# Mutating a nanobody against DoeX

The target is the transcriptional regulatory protein DoeX.

Target sequence: MKLDRYDLKILEILSRDGRITKSKLAEAINLSVSPCWERVRRLEKAGVIEGYGARLNTDVLVKRTPVWVQIELKAHNAESFARFEALVHDTPEVTECVAVGGGVDYLVKFEATTIDTYQRLIDEWLVSDVGIERYFTYIVTKTVKRPSASISIDDLAT

Starting nanobody, numbered sequentially along the chain: QVQLAETGGGLVQPGGARTLSCAASESISNFKAMGWYRQAPGKPRELVAEIARSDFAAYGDSLKGRFTISRDNAANTVNLQMNNLAPEDTALYYCNARTYIDGYRVDYWGQGTQVTVSS

Predicted structure:
Amino acid sequence: MKLDRYDLKILEILSRDGRITKSKLAEAINLSVSPCWERVRRLEKAGVIEGYGARLNTDVLVKRTPVWVQIELKAHNAESFARFEALVHDTPEVTECVAVGGGVDYLVKFEATTIDTYQRLIDEWLVSDVGIERYFTYIVTKTVKRPSASISIDDLAT
Amino acid sequence: QVQLAETGGGLVQPGGARTLSCAASESISNFKAMGWYRQAPGKPRELVAEIARSDFAAYGDSLKGRFTISRDNAANTVNLQMNNLAPEDTALYYCNARTYIDGYRVDYWGQGTQVTVSS
């Protein structure tokens, strides 16, 4: 699917303000309302816009202690990786997991309501048949920067 | 320096039951997990059952719920209840305790106790 300059401007604006009115969005990209809205619907139908949602300040709503865990598996083969990754997918408290190079296999982010909950989860992982050889726990003391939802048109145009 | 002592082995008839017990030289709460492995002659050592400090338990696939692992903090033991024993359960059963030192897995092993199932 090829995006033109109007589509890119729509995406940029919606990434910052998903509640913008149809008339204000059309004005911002110099189109009339009907062609602007038709483009938005096309982007939604194509799956370029996956949905809309509020950004929540969860620090105010729920006290969670994020924990990052560095994981090294005993065996480095497809079966071992698949078993570990299935466990990750089956653990709702894990909100992020990436496979990495450079002497560690995975970085895993747990978001649990208490440290005790994290300890129970990692203990379960240690007795699961996933073969954890080494792990280090890093308790997050401060979130310095969060991922941004907004996108600049320069990022999209290149 | 960590010492594990297995008891409860011996000869048992098919269909019988037996409880293995493992005592540790230090508090069992000091380990991340404790459990049982077994090794029949000519076969690799395989997991029988393992219990985490949180009491979450995992079992080897071949055991089909016949075995139950439990922790007794007051007695400082980890116990394996084995039911409906068959000749294929004949093996040397080892107690294992696991911890992580400087992030690395460290396993401690007992000497093993023989379980022999014969008609």
């Amino acid at each position: 699917m090829k995006l033109d300059r109007y589509d890119l401007k729509i995406l940029e604006i919606l990434s910052r303000d998903g509640r913008i009115t149809k008339s204000k969005l059309a004005e911002a990209i110099n189109l009339s309302v009907s062609p602007c809205w038709e483009r938005v619907r096309r982007l939604e139908k194509a799956g370029v816009i996956e949905g809309y949602g509020a950004r929540l300040n969860t620090d105010v709503l729920v006290k969670r202690t994020p924990v990052w865990v560095q994981i090294e598996l005993k065996a480095h083969n497809a079966e071992s990786f698949a078993r570990f990754e299935a466990l990750v997918h089956d653990t709702p408290e894990v909100t992020e997991c990436v496979a990495v190079g450079g002497g560690v296999d995975y970085l895993v982010k747990f978001e649990a309501t208490t440290i005790d909950t994290y300890q129970r989860l990692i203990d379960e992982w240690l007795v699961s048949d996933v073969g954890i050889e080494r792990y280090f726990t890093y308790i997050v003391t401060k979130t310095v920067k969060r991922p941004s939802a907004s996108i600049s048109i320069d990022d999209l145009a290149t | 320096q960590v010492q594990l002592a297995e008891t409860g082995g011996g000869l048992v008839q098919p269909g019988g039951a037996r409880t293995l017990s493992c005592a540790a030289s230090e508090s069992i709460s000091n380990f991340k997990a404790m459990g049982w492995y077994r090794q029949a002659p000519g076969k690799p050592r395989e997991l029988v059952a393992e219990i985490a400090r949180s009491d979450f338990a995992a079992y080897g696939d071949s055991l089909k719920g016949r075995f139950t692992i439990s922790r007794d903090n007051a007695a400082n033991t980890v116990n394996l209840q084995m039911n409906n024993l068959a000749p294929e359960d004949t093996a040397l059963y080892y107690c294992n305790a696991r911890t992580y030192i400087d992030g690395y897995r460290v396993d401690y092993w007992g000497q093993g106790t023989q379980v022999t199932v014969s008609s």

All structures and binding outcomes here are computational predictions, not experimental measurements.

1. What does K32Y+I51L do to the starting design? The pair is predicted to destabilize the complex. In the baseline, the binder's Lys32 in CDR1 forms a salt bridge with the target's Asp123, rests against Leu126 and hydrogen bonds to Tyr135, while Ile51 in CDR2 only grazes the target's Val127. The variant has no reliable binding pose. Tyrosine cannot make that salt bridge, which is a plausible cause, but the two mutations are not tested apart. Neither is kept.

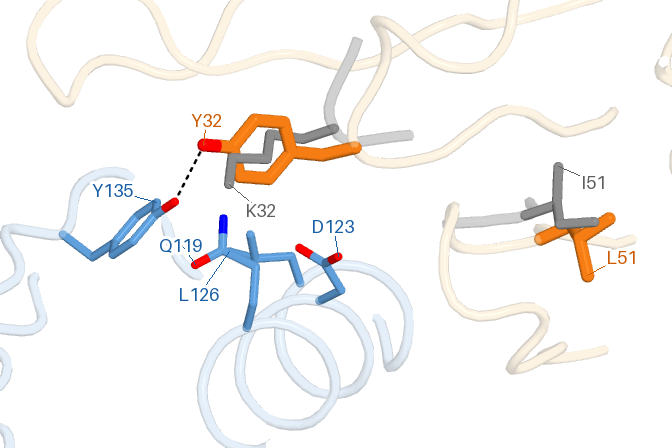
K32Y+I51L near the target's Gln119, Asp123, Leu126 and Tyr135, with old side chains in gray, new ones in orange and target residues in blue. Throughout, dashed lines are the polar contacts of just the one model drawn; the text follows the consensus of the predictions, so the two can differ.

2. How does R98W fare in CDR3? It is predicted to diminish binding. The binder's Arg98 hydrogen bonds to the backbone of the target's Leu126, and with tryptophan there the nanobody cannot be placed with confidence. The rigid double ring may be too bulky for a space that a flexible arginine can thread through. The baseline stands.

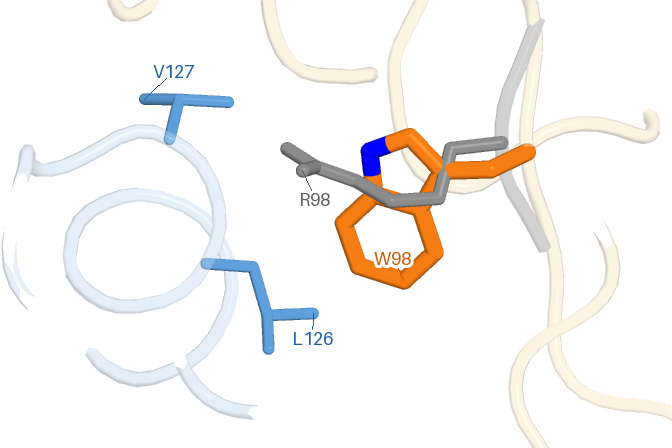
R98W, laid onto the earlier design's pose, beside the target's Leu126 and Val127.

3. What happens with D102G, further along CDR3? The complex is predicted to be destabilized, and its arrangement becomes uncertain. The binder's Asp102 only brushes the target's Arg134 and Phe136, so the contacts do little to explain this. Glycine may loosen the loop, but that is a guess. Asp102 stays.

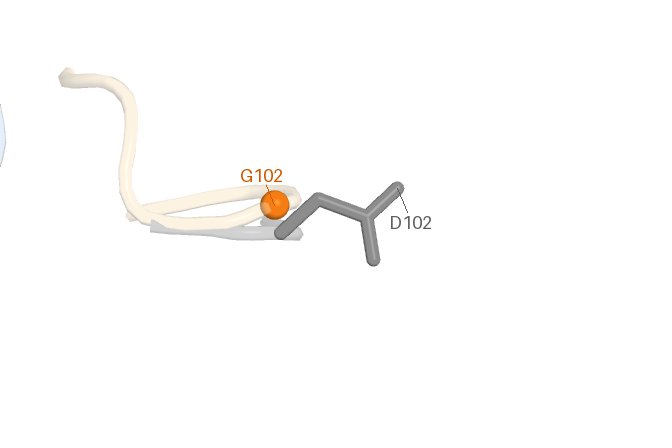
D102G, with no target residue close enough to be drawn.

4. What is the effect of Y100M? This mutation is predicted to diminish binding. The binder's Tyr100 in CDR3 lies against the target's Leu126 and Tyr135 and hydrogen bonds to the backbone of Ile132. No dependable pose emerges with methionine, which is hydrophobic but perhaps a poor substitute for a flat ring between those two side chains. It is discarded.

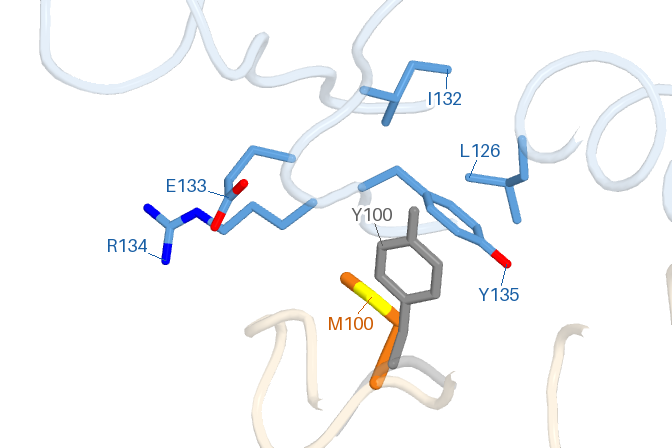
Y100M among the target's Leu126, Ile132, Glu133, Arg134 and Tyr135.

5. How does CDR1 respond to A33Y? The change is predicted to destabilize the complex. The binder's Ala33 makes only faint contact with the target's Val127, and the tyrosine variant finds no convincing way to dock. There may be too little room for a large ring so close to the target's helix. The starting design remains the baseline.

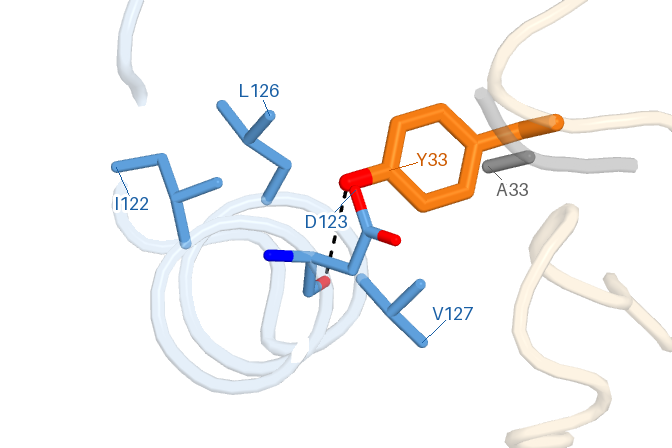
A33Y facing the target's Ile122, Asp123, Leu126 and Val127.

6. What comes of Y104W in CDR3? It is predicted to boost binding. The binder's Tyr104 leans on the target's Arg134 and hydrogen bonds to it. Tryptophan gives up that bond but spreads across Glu72, Glu133 and Arg134. These charged strand residues have nonpolar stems, and covering them with a broader ring probably outweighs the lost bond. The baseline now carries Trp104.

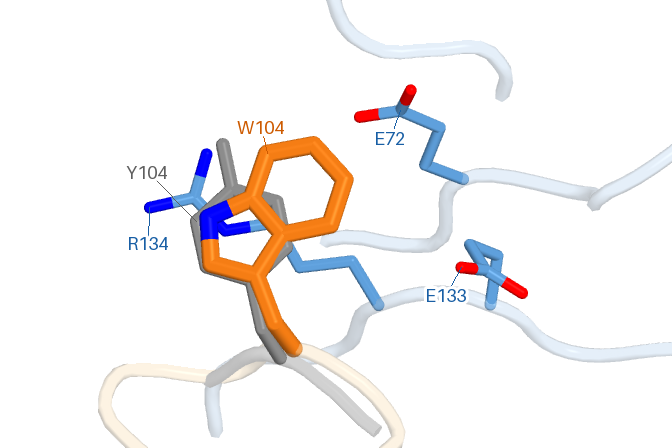
Y104W against the target's Glu72, Glu133 and Arg134.

7. What does K32R do on this baseline? Predicted binding is essentially unchanged. Like the lysine, the binder's Arg32 pairs with the target's Asp123, touches Leu126 and hydrogen bonds to Tyr135. Both side chains are long and positive, and they appear to do the same job here. The baseline keeps Lys32.

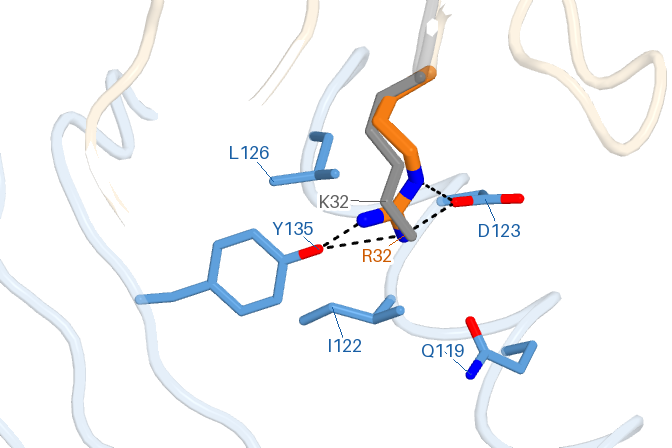
K32R with the target's Gln119, Ile122, Asp123, Leu126 and Tyr135.

8. What about K32S+F56K+R98G+D102K, spanning all three CDRs? Together they are predicted to destabilize the complex severely. In the baseline, the binder's Lys32 holds the target's Asp123, Phe56 covers Glu124 and Val127, and Arg98 bonds to the Leu126 backbone. Asp102 now makes a backbone hydrogen bond to the target's Arg134. The variant yields no trustworthy pose. Stripping several contacts at once is a likely reason, though no single mutation can be blamed, and all four are dropped.

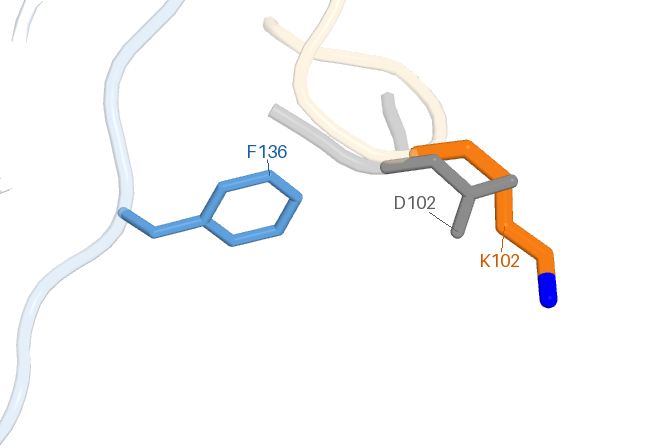
D102K, laid onto the earlier design's pose, near the target's Phe136.

9. How does F56R play out in CDR2? It leaves the predicted stability of the complex about the same. The binder's Phe56 sits on the target's Glu124 and Val127, whereas arginine forms a salt bridge with Glu124. Elsewhere, the binder's Ala33 gains contact with Val127, but Lys32 loses its bond to Tyr135, Glu50 leaves Val127 and Ala52 leaves Asp123. The gains and losses seem to cancel, so Phe56 stays.

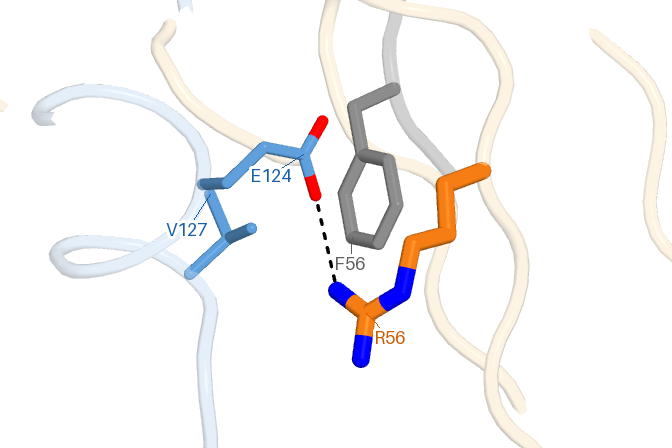
F56R next to the target's Glu124 and Val127.

10. What does A58V+R98F bring? The pair is predicted to stabilize the complex. In CDR2, the binder's Ala58 scarcely reaches the target's Val127 in the baseline, while valine makes firm contact. In CDR3, Phe98 trades arginine's hydrogen bond to the Leu126 backbone for nonpolar contact with Leu126 and Val127. The binder's Ala52 loses touch with the target's Asp123. Better burial of this hydrophobic patch on the helix probably explains the gain, though the credit cannot be divided. Both mutations join the baseline.

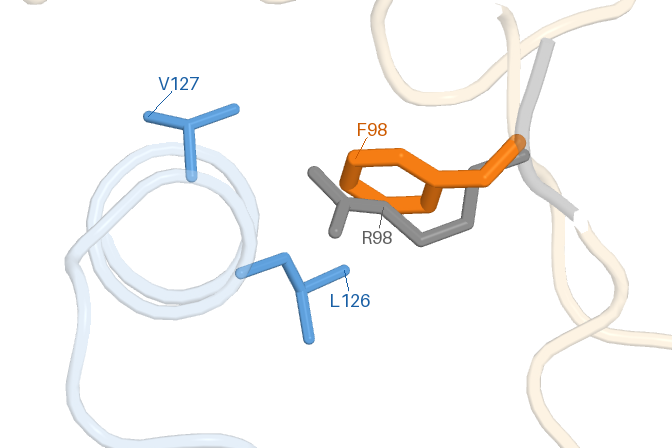
R98F beside the target's Leu126 and Val127.

11. How does Y100W compare with the baseline? It is predicted to diminish binding sharply. The binder's Tyr100 is nestled among the target's Leu126, Ile132 and Tyr135, still bonded to the Ile132 backbone, and tryptophan leaves the docking unresolved. Taken with the methionine result, this suggests a site shaped for a single six-membered ring. Tyr100 is retained.

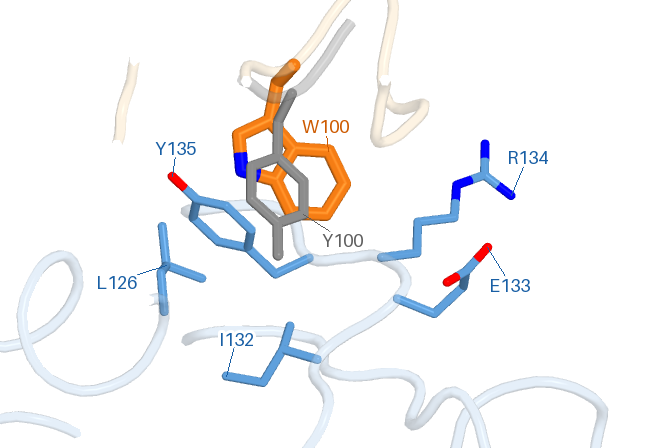
Y100W, laid onto the earlier design's pose, among the target's Leu126, Ile132, Glu133, Arg134 and Tyr135.

12. What does K32R do with Val58 and Phe98 in place? This time it is predicted to boost binding. The binder's Arg32 has the same partners as the lysine: a salt bridge to the target's Asp123, contact with Leu126 and a hydrogen bond to Tyr135. The contacts therefore do not explain the difference from round 7, although the altered surroundings may suit arginine's broader charged tip. Arg32 enters the baseline.

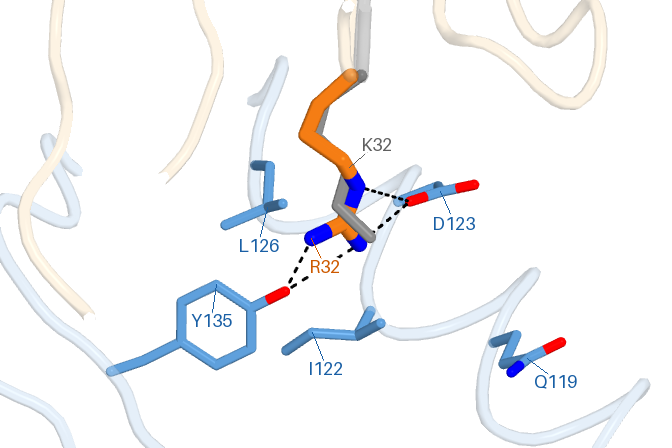
K32R with the target's Gln119, Ile122, Asp123, Leu126 and Tyr135.

13. Where does R32Y+R53N+S54D+F56Y lead? The complex is predicted to be strongly destabilized, with no credible pose. The set removes the salt bridge from the binder's Arg32 to the target's Asp123. In CDR2, it replaces Arg53, which skims Asp123, and Ser54, which skims Arg120 and Asp123. It also adds a hydroxyl to Phe56, which lies on Glu124 and Val127. Losing two positive charges and adding a negative one probably sits badly with this acidic stretch of helix, but the individual effects are unknown. The baseline is unchanged.

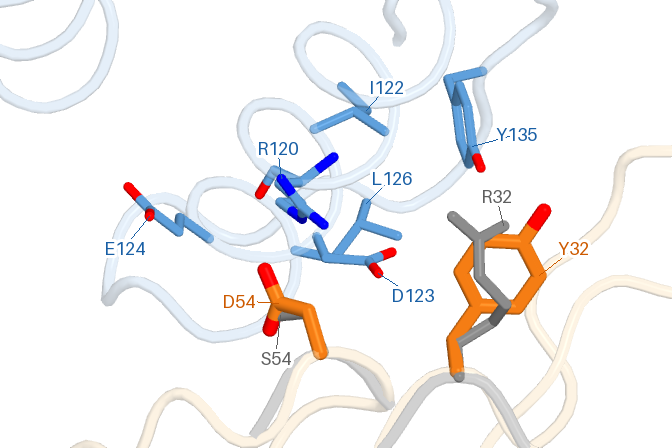
R32Y and S54D, laid onto the earlier design's pose, near the target's Arg120, Ile122, Asp123, Glu124, Leu126 and Tyr135.

14. What is the result of S29F+E50Q+Y100F+G103Q? This combination is predicted to stabilize the complex. In CDR3, the binder's Gln103 keeps glycine's backbone-to-backbone hydrogen bond with the target's Tyr135, adds hydrogen bonds to Gln70 and Arg134, and lies along Arg134 and Phe136. Phe100 loses tyrosine's bond to the Ile132 backbone but remains against the target's Leu126 and Tyr135. In CDR2, Gln50 touches the target's Val127 as glutamate did, and CDR1 position 29 has no lasting target contact before or after. Gln103 offers the most visible explanation, but it is not tested alone. All four are carried forward.

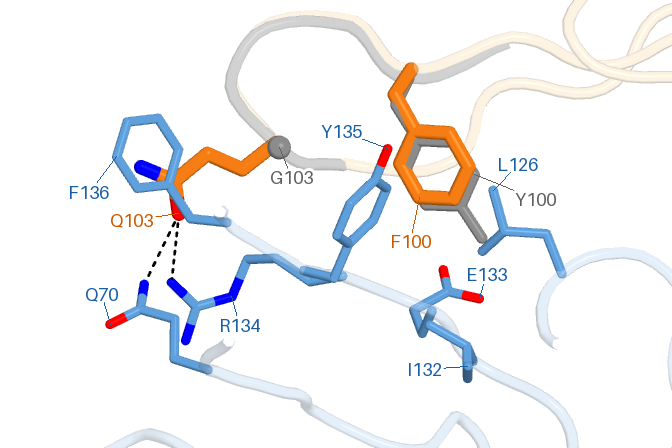
Y100F and G103Q with the target's Gln70, Leu126, Ile132, Glu133, Arg134, Tyr135 and Phe136.

15. What difference does F98Y make? A large drop in binding is predicted. The binder's Phe98 rests on the target's Leu126, and tyrosine keeps that contact while adding a hydrogen bond to the Leu126 backbone. The contacts alone do not account for the loss. Arginine made a similar bond from a flexible chain, so perhaps a hydroxyl on a rigid ring crowds the site or is costly to bury. Phe98 remains.

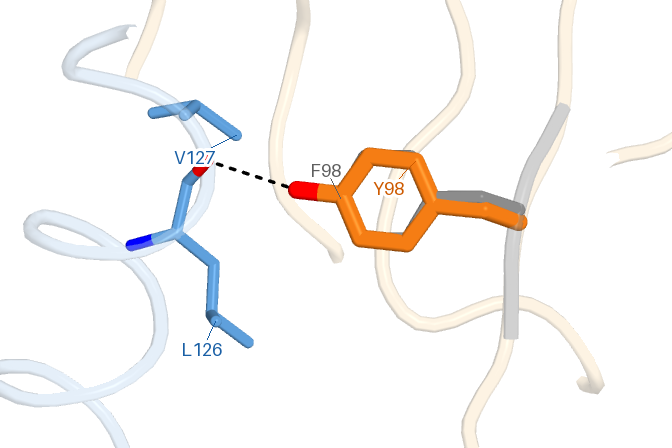
F98Y beside the target's Leu126 and Val127.

16. And what of A52S in CDR2? Binding is predicted to stay much as it is. The binder's Ala52 sits against the target's Asp123 and Val127, while serine meets both only lightly and gains no hydrogen bond. This small shift appears to matter little, and the baseline keeps Ala52.

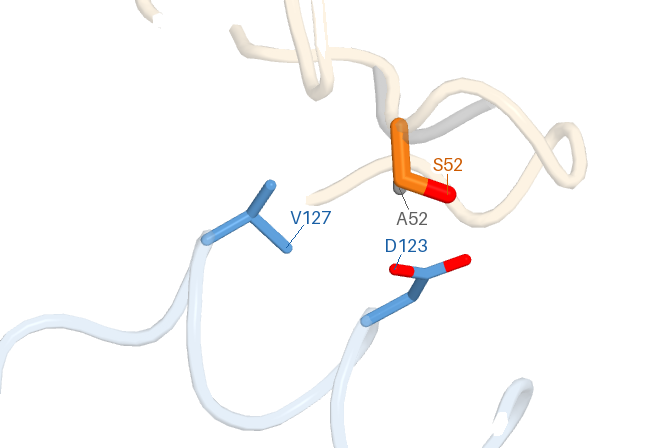
A52S near the target's Asp123 and Val127.

The best design is the one from round 14, carrying S29F+K32R+E50Q+A58V+R98F+Y100F+G103Q+Y104W. It is predicted to bind far better than the starting nanobody, and its modelled interface has moderate confidence.

Final sequence: QVQLAETGGGLVQPGGARTLSCAASESIFNFRAMGWYRQAPGKPRELVAQIARSDFAVYGDSLKGRFTISRDNAANTVNLQMNNLAPEDTALYYCNAFTFIDQWRVDYWGQGTQVTVSS

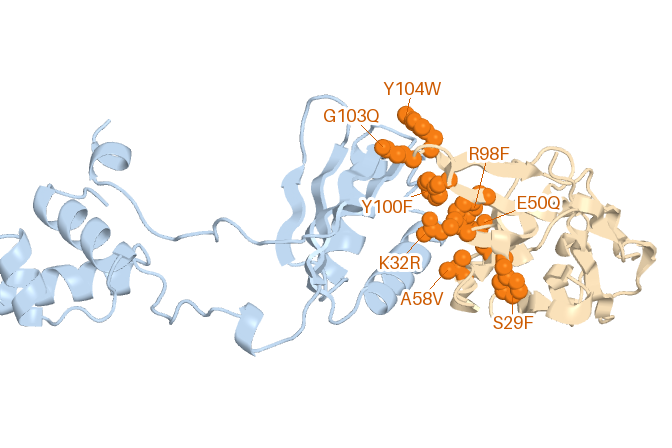
The whole final complex, with the target in pale blue, the binder in pale orange and side chains that differ from the start as orange spheres.

What does DoeX want from a binder? On the target's helix, the predictions favor a long, positive side chain at binder position 32, preferably arginine in the later background, to reach Asp123 and Tyr135. They also favor nonpolar cover for the target's Leu126 and Val127, supplied by the binder's Ala52, Phe56, Val58, Phe98 and Phe100, with Gln50 alongside. Positions 52 and 56 allow some latitude, tolerating serine and arginine respectively.

Along the target's strand, the favored design makes backbone hydrogen bonds from the binder's Gln103 to Tyr135 and from Arg105 to Glu133. The Gln103 side chain reaches the target's Gln70 and Arg134, and the broad ring of Trp104 covers Glu72, Glu133 and Arg134.

The predictions disfavor tyrosine at binder position 33, tryptophan or tyrosine at 98, methionine or tryptophan at 100, and glycine at 102. Every variant lacking the positive charge at 32 also loses ground, though always in company with other mutations. Fit appears to matter more here than an extra hydrogen bond or salt bridge.